Mutating an antibody against a bacterial head-tail adaptor protein

Our target is a head-tail adaptor protein from bacteria, with this sequence: MSIKLNHFIELFRVEQETDPDGFPVERDVFLASVRAYREDRYGSETWKNRSLFSTATTLFRIRRVPGITLDTRCVVVTEDGRHNILSVEDIRRKGLYWEILAERVDTEGVVKDG

We start from this antibody Fv: VH: QVQLQQSGAELVKPGASVKLSCKASGYTFTDFTLYWVKQRPGQGLEWIGEIETNSGYTNFNEKFKSKATLTVDKSSSTAYMQLSSLTSEDSAVYYCTRKFFLAYWGQGTLVTVSA VL: DIQMTQSPASLSVSVGETVTITCRASENINNQLAWYQQKQGKSPQLLVYAADALADGVPSRFSGSGSGTQYSLKINSLQSEDFGSYYCQHRKSSSLTFGGGTKLEIK

Co-folded model of the target and the binder:
């Protein structure tokens, strides 16, 4: 089954840094820009009722990117906003594609539906 | 519509400082890093630095570390760049641009350093 | 830091010709390269990103290609609105670098 990779996304890892005054600050470390399949989960009232298990708002699927590691410390940035990665799975354990479940967020840390 | 509106042209004297602004609209300001780019007349584009609008983290081209200071005001969705100890080498157009593949650019601010 | 060497610095061509501009990186940049067009007096505009992806609204006569350290922008059947300057750009986690630019002029 071919995967339609008709969106573009940027991938970052969030790292903890120390500013010159010794206080912690977060830094977005760029990993890659890639094509992706994207599926938004609008109408997620069912998912919110089931969200005792998941808060995902968006699914991405990408070809595996050699030399990088994706995990929950990472974020996906699209033209419309920032998404926290909730999980990354190897599709069918074949090592070719990653499936990313992500949660849209805003400046106040609240999940943003959009 | 994503828009980056930059402050107006500046005419300044050598040795002075100037503070340029870049007001963002049409998107969630803290979702995207802003970049600053210099272009001298008839010359190419040169990256000055970047600021992560949520955290305030800055990263600079080494050439500009002592020249430029970047800040943001989240409440007004505005980024600022202060240029210090101006010389004629600082006469240029300065652009702000947004991270997602640098697809969105401000209109530029002309800074002219003249005695 | 990664250096981007763009060539040619300028090019004088006629409408209808095919143009190729190249950008060489000092190390492998894994297709993390973009191309911008800047018309006289205007802000740069994104043409291509991720080496070969056309930005929305960019005519199909533009194409990007390359891998590793060598990348190209090709303009087929040049139009009068295509004259201006072109820049390649690479971003790494700690730096962002533009090529020196290519000025495309009417012959």
């Amino acid at each position: 089954m071919s995967i339609k990779l008709n969106h573009f996304i940027e991938l970052f890892r969030v790292e903890q840094e120390t500013d010159p005054d010794g206080f912690p600050v977060e830094r977005d470390v760029f990993l890659a820009s890639v094509r992706a399949y994207r599926e938004d989960r609008y109408g997620s009232e069912t998912w919110k009722n089931r969200s005792l298990f998941s808060t995902a708002t968006t699914l991405f699927r990408i070809r595996r990117v050699p030399g990088i590691t994706l995990d929950t410390r990472c974020v996906v940035v699209t033209e419309d906003g920032r998404h926290n990665i909730l999980s990354v799975e190897d599709i069918r354990r074949k090592g070719l594609y990653w499936e990313i479940l992500a949660e849209r967020v805003d400046t106040e840390g609240v999940v943003k539906d959009g | 519509q994503v828009q980056l509106q930059q402050s107006g042209a500046e005419l300044v004297k050598p040795g002075a400082s100037v503070k340029l602004s870049c007001k963002a609209s049409g998107y969630t300001f803290t979702d995207f890093t802003l970049y600053w780019v210099k272009q001298r007349p008839g010359q190419g584009l040169e990256w000055i630095g970047e600021i992560e609008t949520n955290s305030g983290y800055t990263n600079f081209n080494e050439k500009f570390k002592s020249k430029a200071t970047l800040t943001v005001d989240k409440s007004s969705s505005t980024a600022y760049m202060q240029l210090s100890s101006l010389t004629s080498e600082d006469s240029a157009v300065y652009y702000c641009t947004r991270k997602f593949f640098l697809a969105y650019w401000g209109q530029g601010t002309l800074v002219t350093v003249s005695a | 830091d990664i250096q981007m060497t763009q060539s040619p610095a300028s090019l004088s061509v006629s409408v209808g010709e095919t143009v190729t501009i190249t950008c060489r990186a000092s190390e492998n940049i894994n297709n993390q390269l973009a191309w911008y067009q800047q018309k006289q007096g205007k802000s740069p505009q994104l043409l291509v990103y991720a080496a070969d992806a056309l930005a929305d609204g960019v005519p199909s006569r533009f194409s990007g290609s390359g891998s590793g350290t060598q990348y190209s922008l090709k303009i087929n059947s040049l139009q009068s609105e295509d004259f201006g300057s072109y820049y390649c750009q690479h971003r790494k986690s700690s730096s962002l670098t533009f090529g020196g630019g290519t000025k495309l002029e009417i012959k």

Every structure we discuss is a prediction, and every effect comes from a computed assessment of the interface rather than from a measurement.

Our first trial is H:K99Q in CDR-H3, where H: marks the antibody's heavy chain, as L: will its light chain, each numbered sequentially. Owing to this mutation, the complex is predicted to strengthen greatly. The lysine lies against the target's E10 and F12 and forms a salt bridge with its D28. Glutamine gives up that bridge and sits against target F12 and V77, while H:D31 gains a salt bridge to target R104 and H:F32 reaches target D80. One reading is that a neutral side chain is easier to bury beside these hydrophobic residues than a charged one. We carry H:K99Q forward.

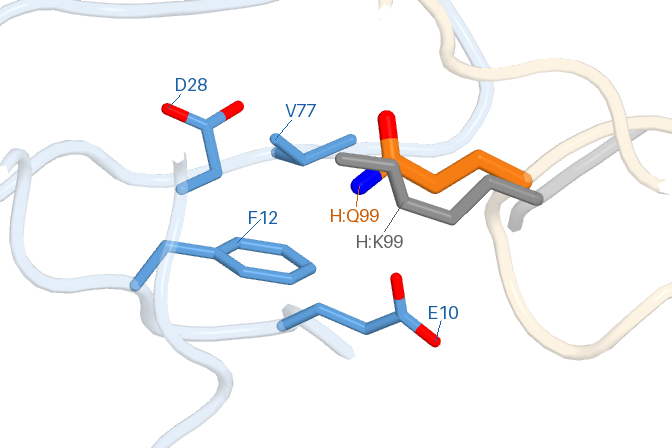
H:K99Q, with the old side chain in gray, the new one in orange, and target E10, F12, D28 and V77 in blue. Here and below, any dashes link polar atoms that lie close in one sampled model; the description keeps to bonds found in a majority of the models.

Next comes H:F32M, in CDR-H1. Relative to the best design so far, predicted affinity decreases. The phenylalanine ring covers target V77, D80 and G81, whereas methionine keeps only V77, and neighboring H:D31 loses touch with target R82. A flexible chain seems a poor substitute for a flat ring on this surface, so the phenylalanine stays.

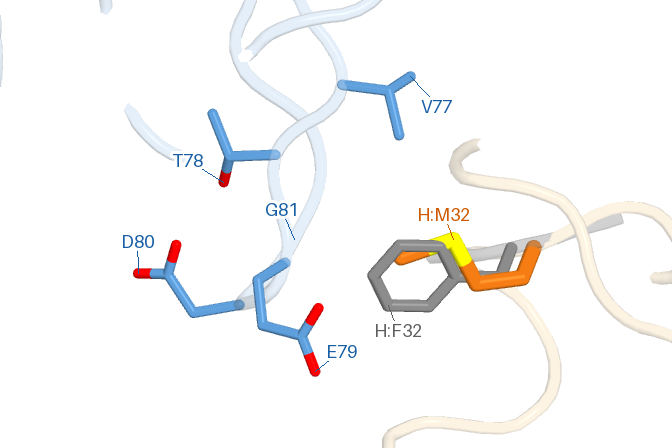
H:F32M beside the target stretch from V77 to G81.

Now take H:R98W, in CDR-H3. The computed verdict is that it strongly destabilizes binding. The arginine donates a hydrogen bond to the backbone of target E79. With tryptophan, the antibody cannot be placed reliably on the target, so we have no new contacts to read. Plausibly a bulky, rigid ring cannot reproduce the reach and polar tip of arginine, which we keep.

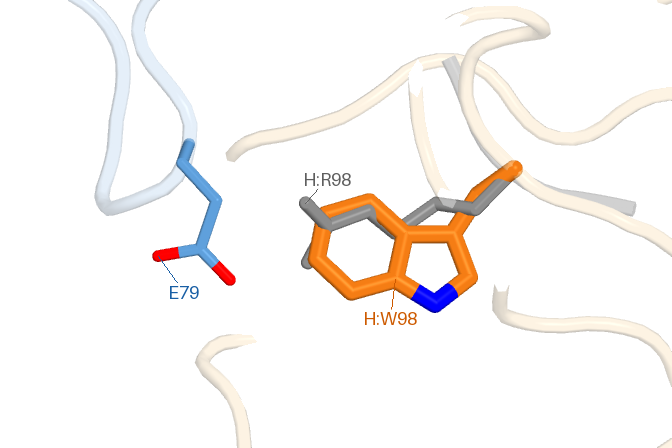
H:R98W near target E79, with the variant laid onto the earlier design's pose.

The next trial pairs H:Y104F in CDR-H3 with L:Y49I in the framework. Benchmarked against the best design so far, this variant ranks about equally for predicted binding. H:F104 still rests on target E79 but lacks the hydroxyl that hydrogen-bonds to it, and L:I49 takes over the tyrosine's contact with target F8. Nearby, H:F101 picks up target I9, H:F100 loses target I9 and E10, and H:D31 loses target G81. The hydrogen bond looks dispensable, at least in this pairing, but neither mutation is adopted.

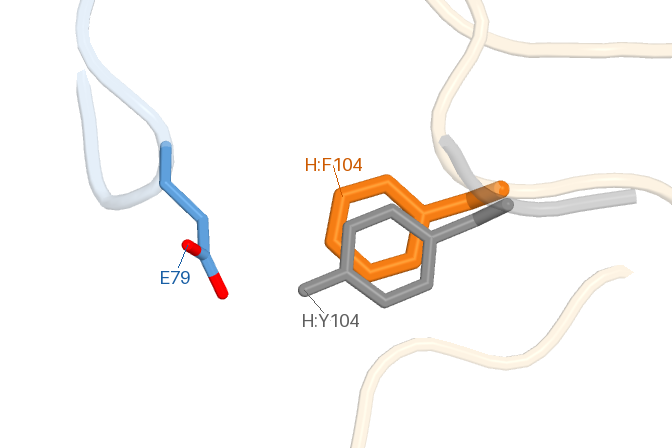
H:Y104F next to target E79.

We return to CDR-H1 with H:F32L. Against the best design so far, this is predicted to leave the antibody a far poorer binder. Like methionine, leucine holds target V77 and lets go of D80 and G81. Contacts also disappear between H:D31 and target G81, H:F100 and target E10, and L:Q32 and target S33. Being hydrophobic is apparently not enough here, and shape probably matters too. We keep the ring.

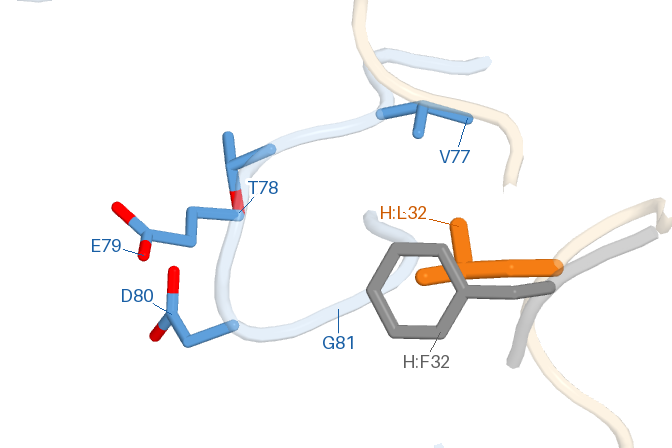
H:F32L with target V77, T78, E79, D80 and G81.

Now we combine H:E52Q in CDR-H2 with L:Q32Y in CDR-L1. With these mutations, the modelled complex strengthens. H:E52 places a negative charge close to target D28. Glutamine removes that charge while preserving the packing on target R27 and D28 and the hydrogen bond to the D28 backbone. On the light chain, tyrosine keeps contact with target A32 and S33 and adds F30, though the glutamine's hydrogen bond to the S33 backbone goes. Relief of repulsion and added aromatic packing are both reasonable explanations, and this trial cannot separate them. Both mutations go forward.

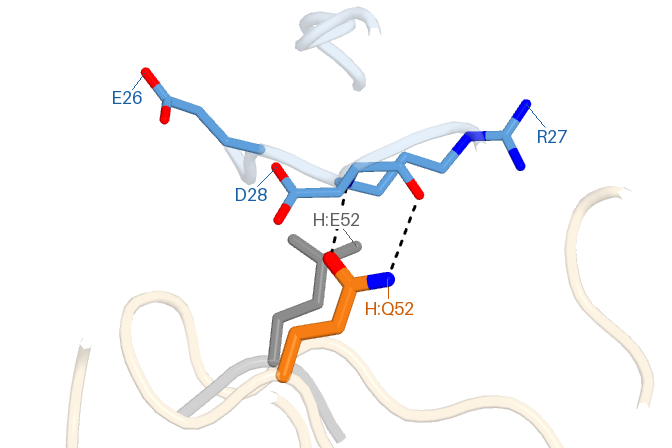
H:E52Q alongside target E26, R27 and D28.

Our next mutation is H:F101Y, in CDR-H3. Taking the best design so far as reference, predicted affinity is roughly maintained. Phenylalanine touches target F8, E10 and S33. Tyrosine keeps F8 and S33 and adds a hydrogen bond to S33, but it loses E10, and H:F32 slips off target D80. The gains and losses may simply cancel, and we stay with phenylalanine.

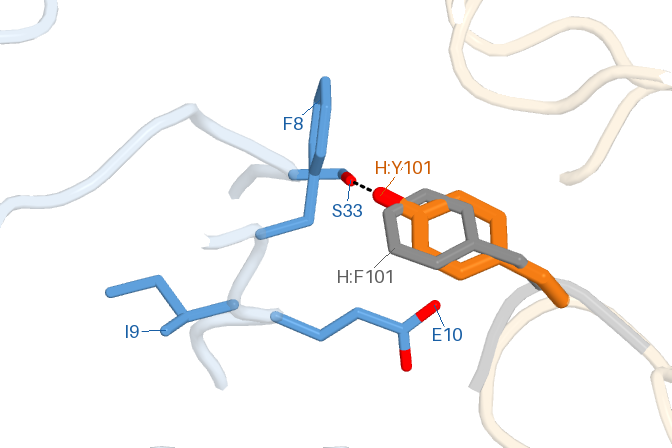
H:F101Y among target F8, I9, E10 and S33.

Consider H:F32N in CDR-H1 together with L:D52W in CDR-L2. Here the prediction is a large destabilization of binding. Where the ring covers target V77, D80 and G81, the small, polar asparagine only grazes V77 and T78. Meanwhile L:D52 gives up a salt bridge with target R35, and the tryptophan lies against target F8 and R35 instead. The earlier substitutions at H:F32 make asparagine a suspect, but the lost salt bridge could matter too. We take neither mutation.

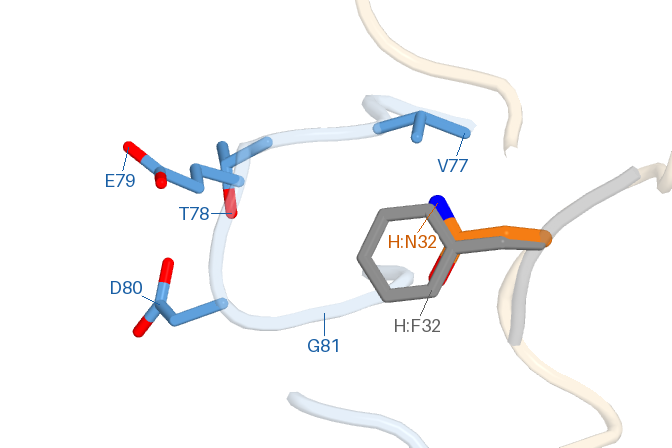
H:F32N facing target residues V77 through G81.

Over in CDR-H2, we try H:Y57L. Set beside the best design so far, the variant ranks about the same for computed binding. Leucine leans on target V25 and R27 just as tyrosine does. At target E26, H:Q52 gains a hydrogen bond to the backbone while H:S55 loses its packing. This patch seems content with a nonaromatic hydrophobic side chain, but with no clear gain, the tyrosine remains.

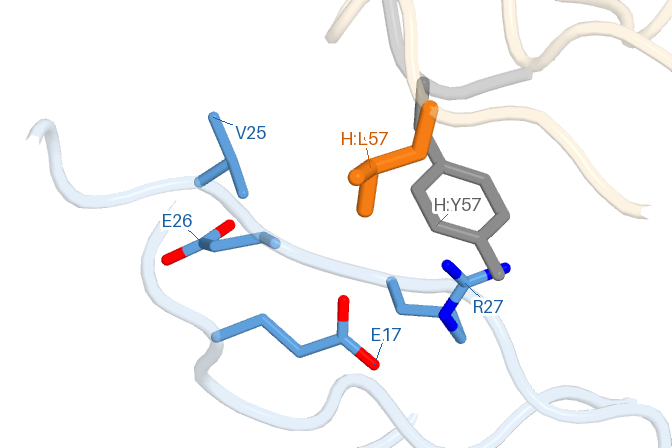
H:Y57L with target E17, V25, E26 and R27.

Then comes H:T28W, in CDR-H1. Against the best design so far, it is predicted to leave binding essentially unchanged. Threonine only brushes target R104 and T107, while tryptophan extends to lie against target D106 and K112. Presumably these contacts are too peripheral to add much, a reminder that touching more of the target need not help. We leave the threonine in place.

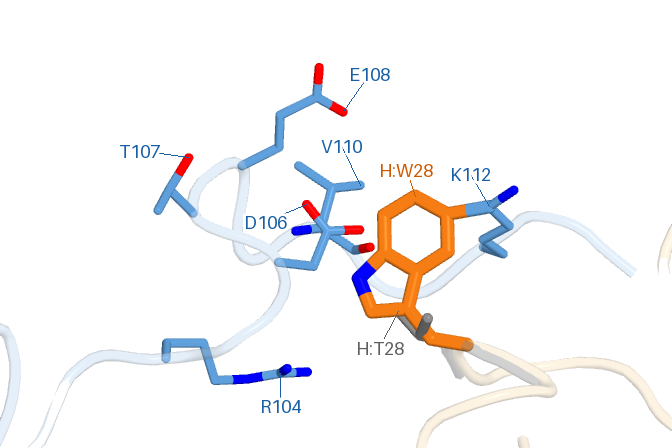
H:T28W near target R104, D106, T107 and K112.

Back in CDR-H3, we try H:F101L. Owing to this mutation, the complex is predicted to weaken. Leucine still meets target F8 and makes a backbone hydrogen bond with target E10, but the ring's packing on E10 and S33 is gone, as is the contact of H:F32 with target D80. Since tyrosine is tolerated here and leucine costs something, the position appears to prefer an aromatic ring. We retain H:F101.

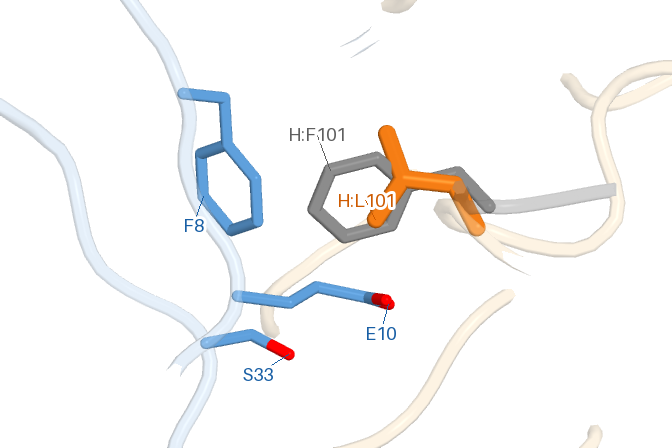
H:F101L beside target F8, E10 and S33.

We move to CDR-L3 for L:K92L. Compared with the best design so far, predicted affinity increases. Neither lysine nor leucine makes a lasting contact with the target, so direct contacts do not explain this result. What does appear is a hydrogen bond from L:Y32 to the backbone of target S33. The mutation might help the neighboring loop settle, though that is conjecture. We carry L:K92L forward.

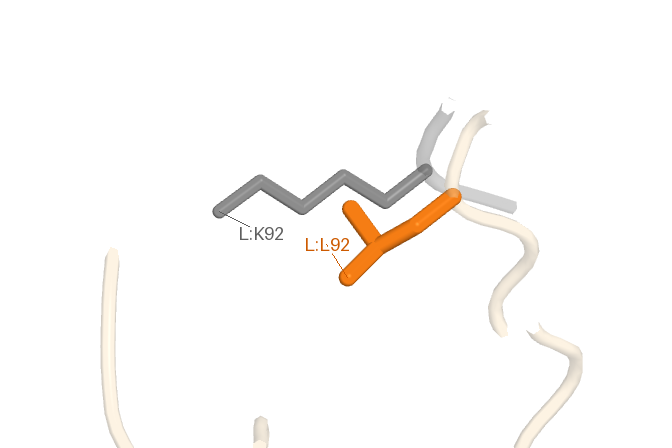
L:K92L, with no target residue close enough to be drawn.

The next change is H:R98A, in CDR-H3. The verdict from the prediction is that it is strongly destabilizing for binding. Alanine loses the hydrogen bond to the backbone of target E79 and finds no consistent contact of its own. H:Y104 also loses its hydrogen bond to that glutamate, H:F32 leaves target D80, and H:F101 leaves target F8. With both a large and a small replacement faring badly, we can infer that arginine helps organize this part of the interface, and it stays.

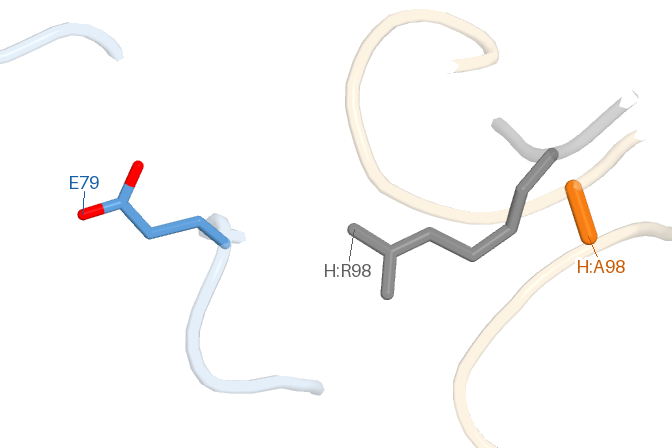
H:R98A and target E79.

Now we try H:Q52Y, in CDR-H2. Benchmarked against the best design so far, the variant ranks far lower for predicted binding. Tyrosine keeps the glutamine's packing on target R27 and D28 and its hydrogen bond to the D28 backbone, so the local contacts offer no explanation. Farther off, H:Q99 and H:F100 gain hydrogen bonds, but H:F100 stops packing against target I9 and E10, and H:D31 against target G81. Perhaps the larger ring nudges the other loops out of their fit. We keep glutamine.

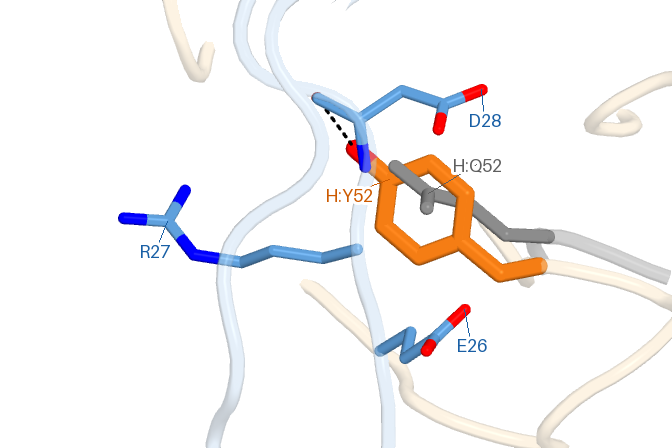
H:Q52Y with target E26, R27 and D28.

Another trial joins H:Y57D in CDR-H2 to H:F101Y in CDR-H3. Against the best design so far, the pair is expected to make a much poorer binder. Beforehand, H:Y57 rests on target V25 and R27, and H:F101 on target F8. Afterward, the predicted arrangement is too uncertain to interpret. H:F101Y alone makes little difference in an earlier design, so suspicion falls on the aspartate, which removes a packing surface and brings negative charge toward target E26 and D28. It is never tested alone, however, and we drop both mutations.

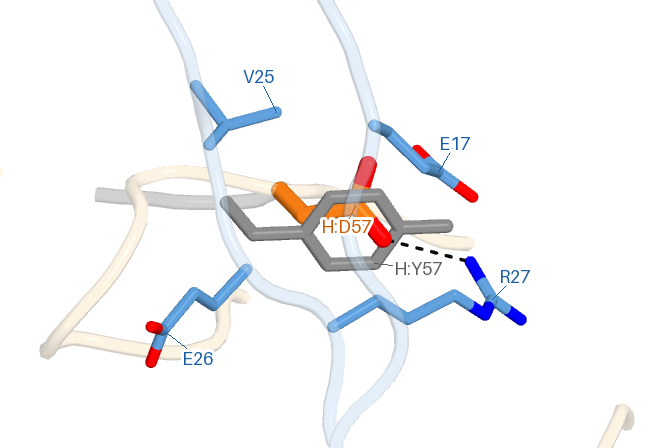
H:Y57D shown with target E17, V25, E26 and R27.

We turn to H:F32W, in CDR-H1. With this mutation, the modelled complex weakens sharply. In the best design so far, phenylalanine spans target V77, E79, D80 and G81, and tryptophan retains only D80 and G81. H:D31 comes away from target G81 and R82, and H:R98 loses its hydrogen bond to the backbone of target E79. New hydrogen bonds elsewhere, to target E10 and R27, apparently do not compensate. The larger ring probably fits this site poorly, so phenylalanine stays.

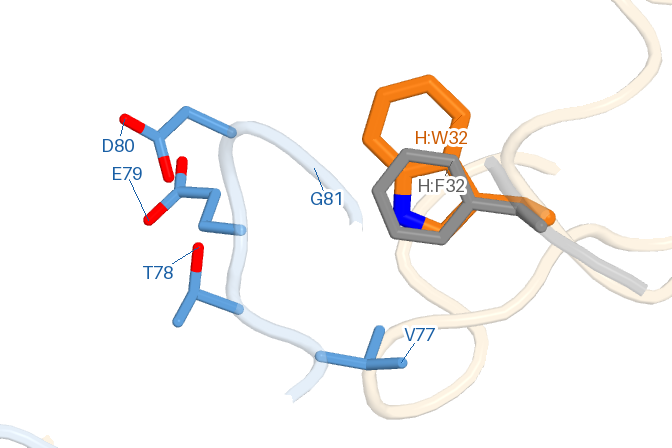
H:F32W against the target segment from V77 to G81.

The best design overall therefore carries H:E52Q, H:K99Q, L:Q32Y and L:K92L. Its interface is modelled with confidence, and it is predicted to bind far better than the starting antibody.

Here is its sequence: VH: QVQLQQSGAELVKPGASVKLSCKASGYTFTDFTLYWVKQRPGQGLEWIGEIQTNSGYTNFNEKFKSKATLTVDKSSSTAYMQLSSLTSEDSAVYYCTRQFFLAYWGQGTLVTVSA VL: DIQMTQSPASLSVSVGETVTITCRASENINNYLAWYQQKQGKSPQLLVYAADALADGVPSRFSGSGSGTQYSLKINSLQSEDFGSYYCQHRLSSSLTFGGGTKLEIK

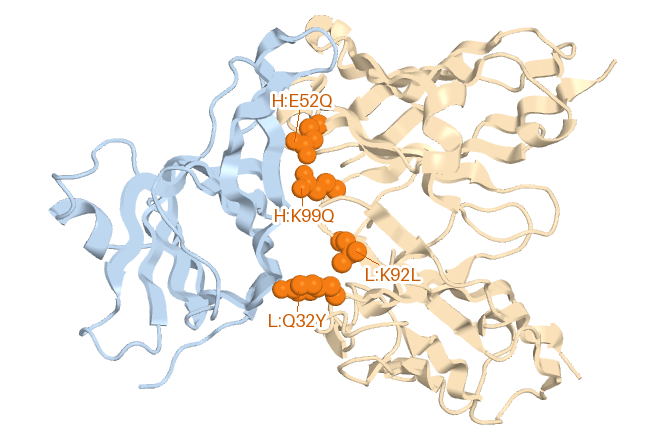
The whole final complex, with the target in pale blue, the antibody in pale orange, and the side chains that differ from the start as orange spheres.

So what does this target want from a binder? Along the target stretch from V77 to G81, the predictions favor phenylalanine at H:32 and arginine at H:98, bonded to the backbone of target E79. Beside them, H:F100 spans target F8 to E10 and V77 to E79, while H:D31 and L:R91 form salt bridges with target R104 and E10, respectively, although no trial tests those positions. The predictions also favor neutral glutamine at H:99, against target F12, and an aromatic ring at H:101, against target F8.

Glutamine at H:52, near target D28, and tyrosine at L:32, on target F30 and S33, are favored as a pair. Leucine is preferred to lysine at L:92 despite having no steady contact, and either tyrosine or leucine serves at H:57, over target V25 and R27.

The predictions argue against replacing H:F32 or H:R98, putting tyrosine at H:52 or leucine at H:101, and, less certainly, placing acidic side chains near target E26 and D28. Extra bulk at H:28 brings no predicted gain. Above all, they favor preserving the close fit of the central rings while trading selected charges for neutral side chains.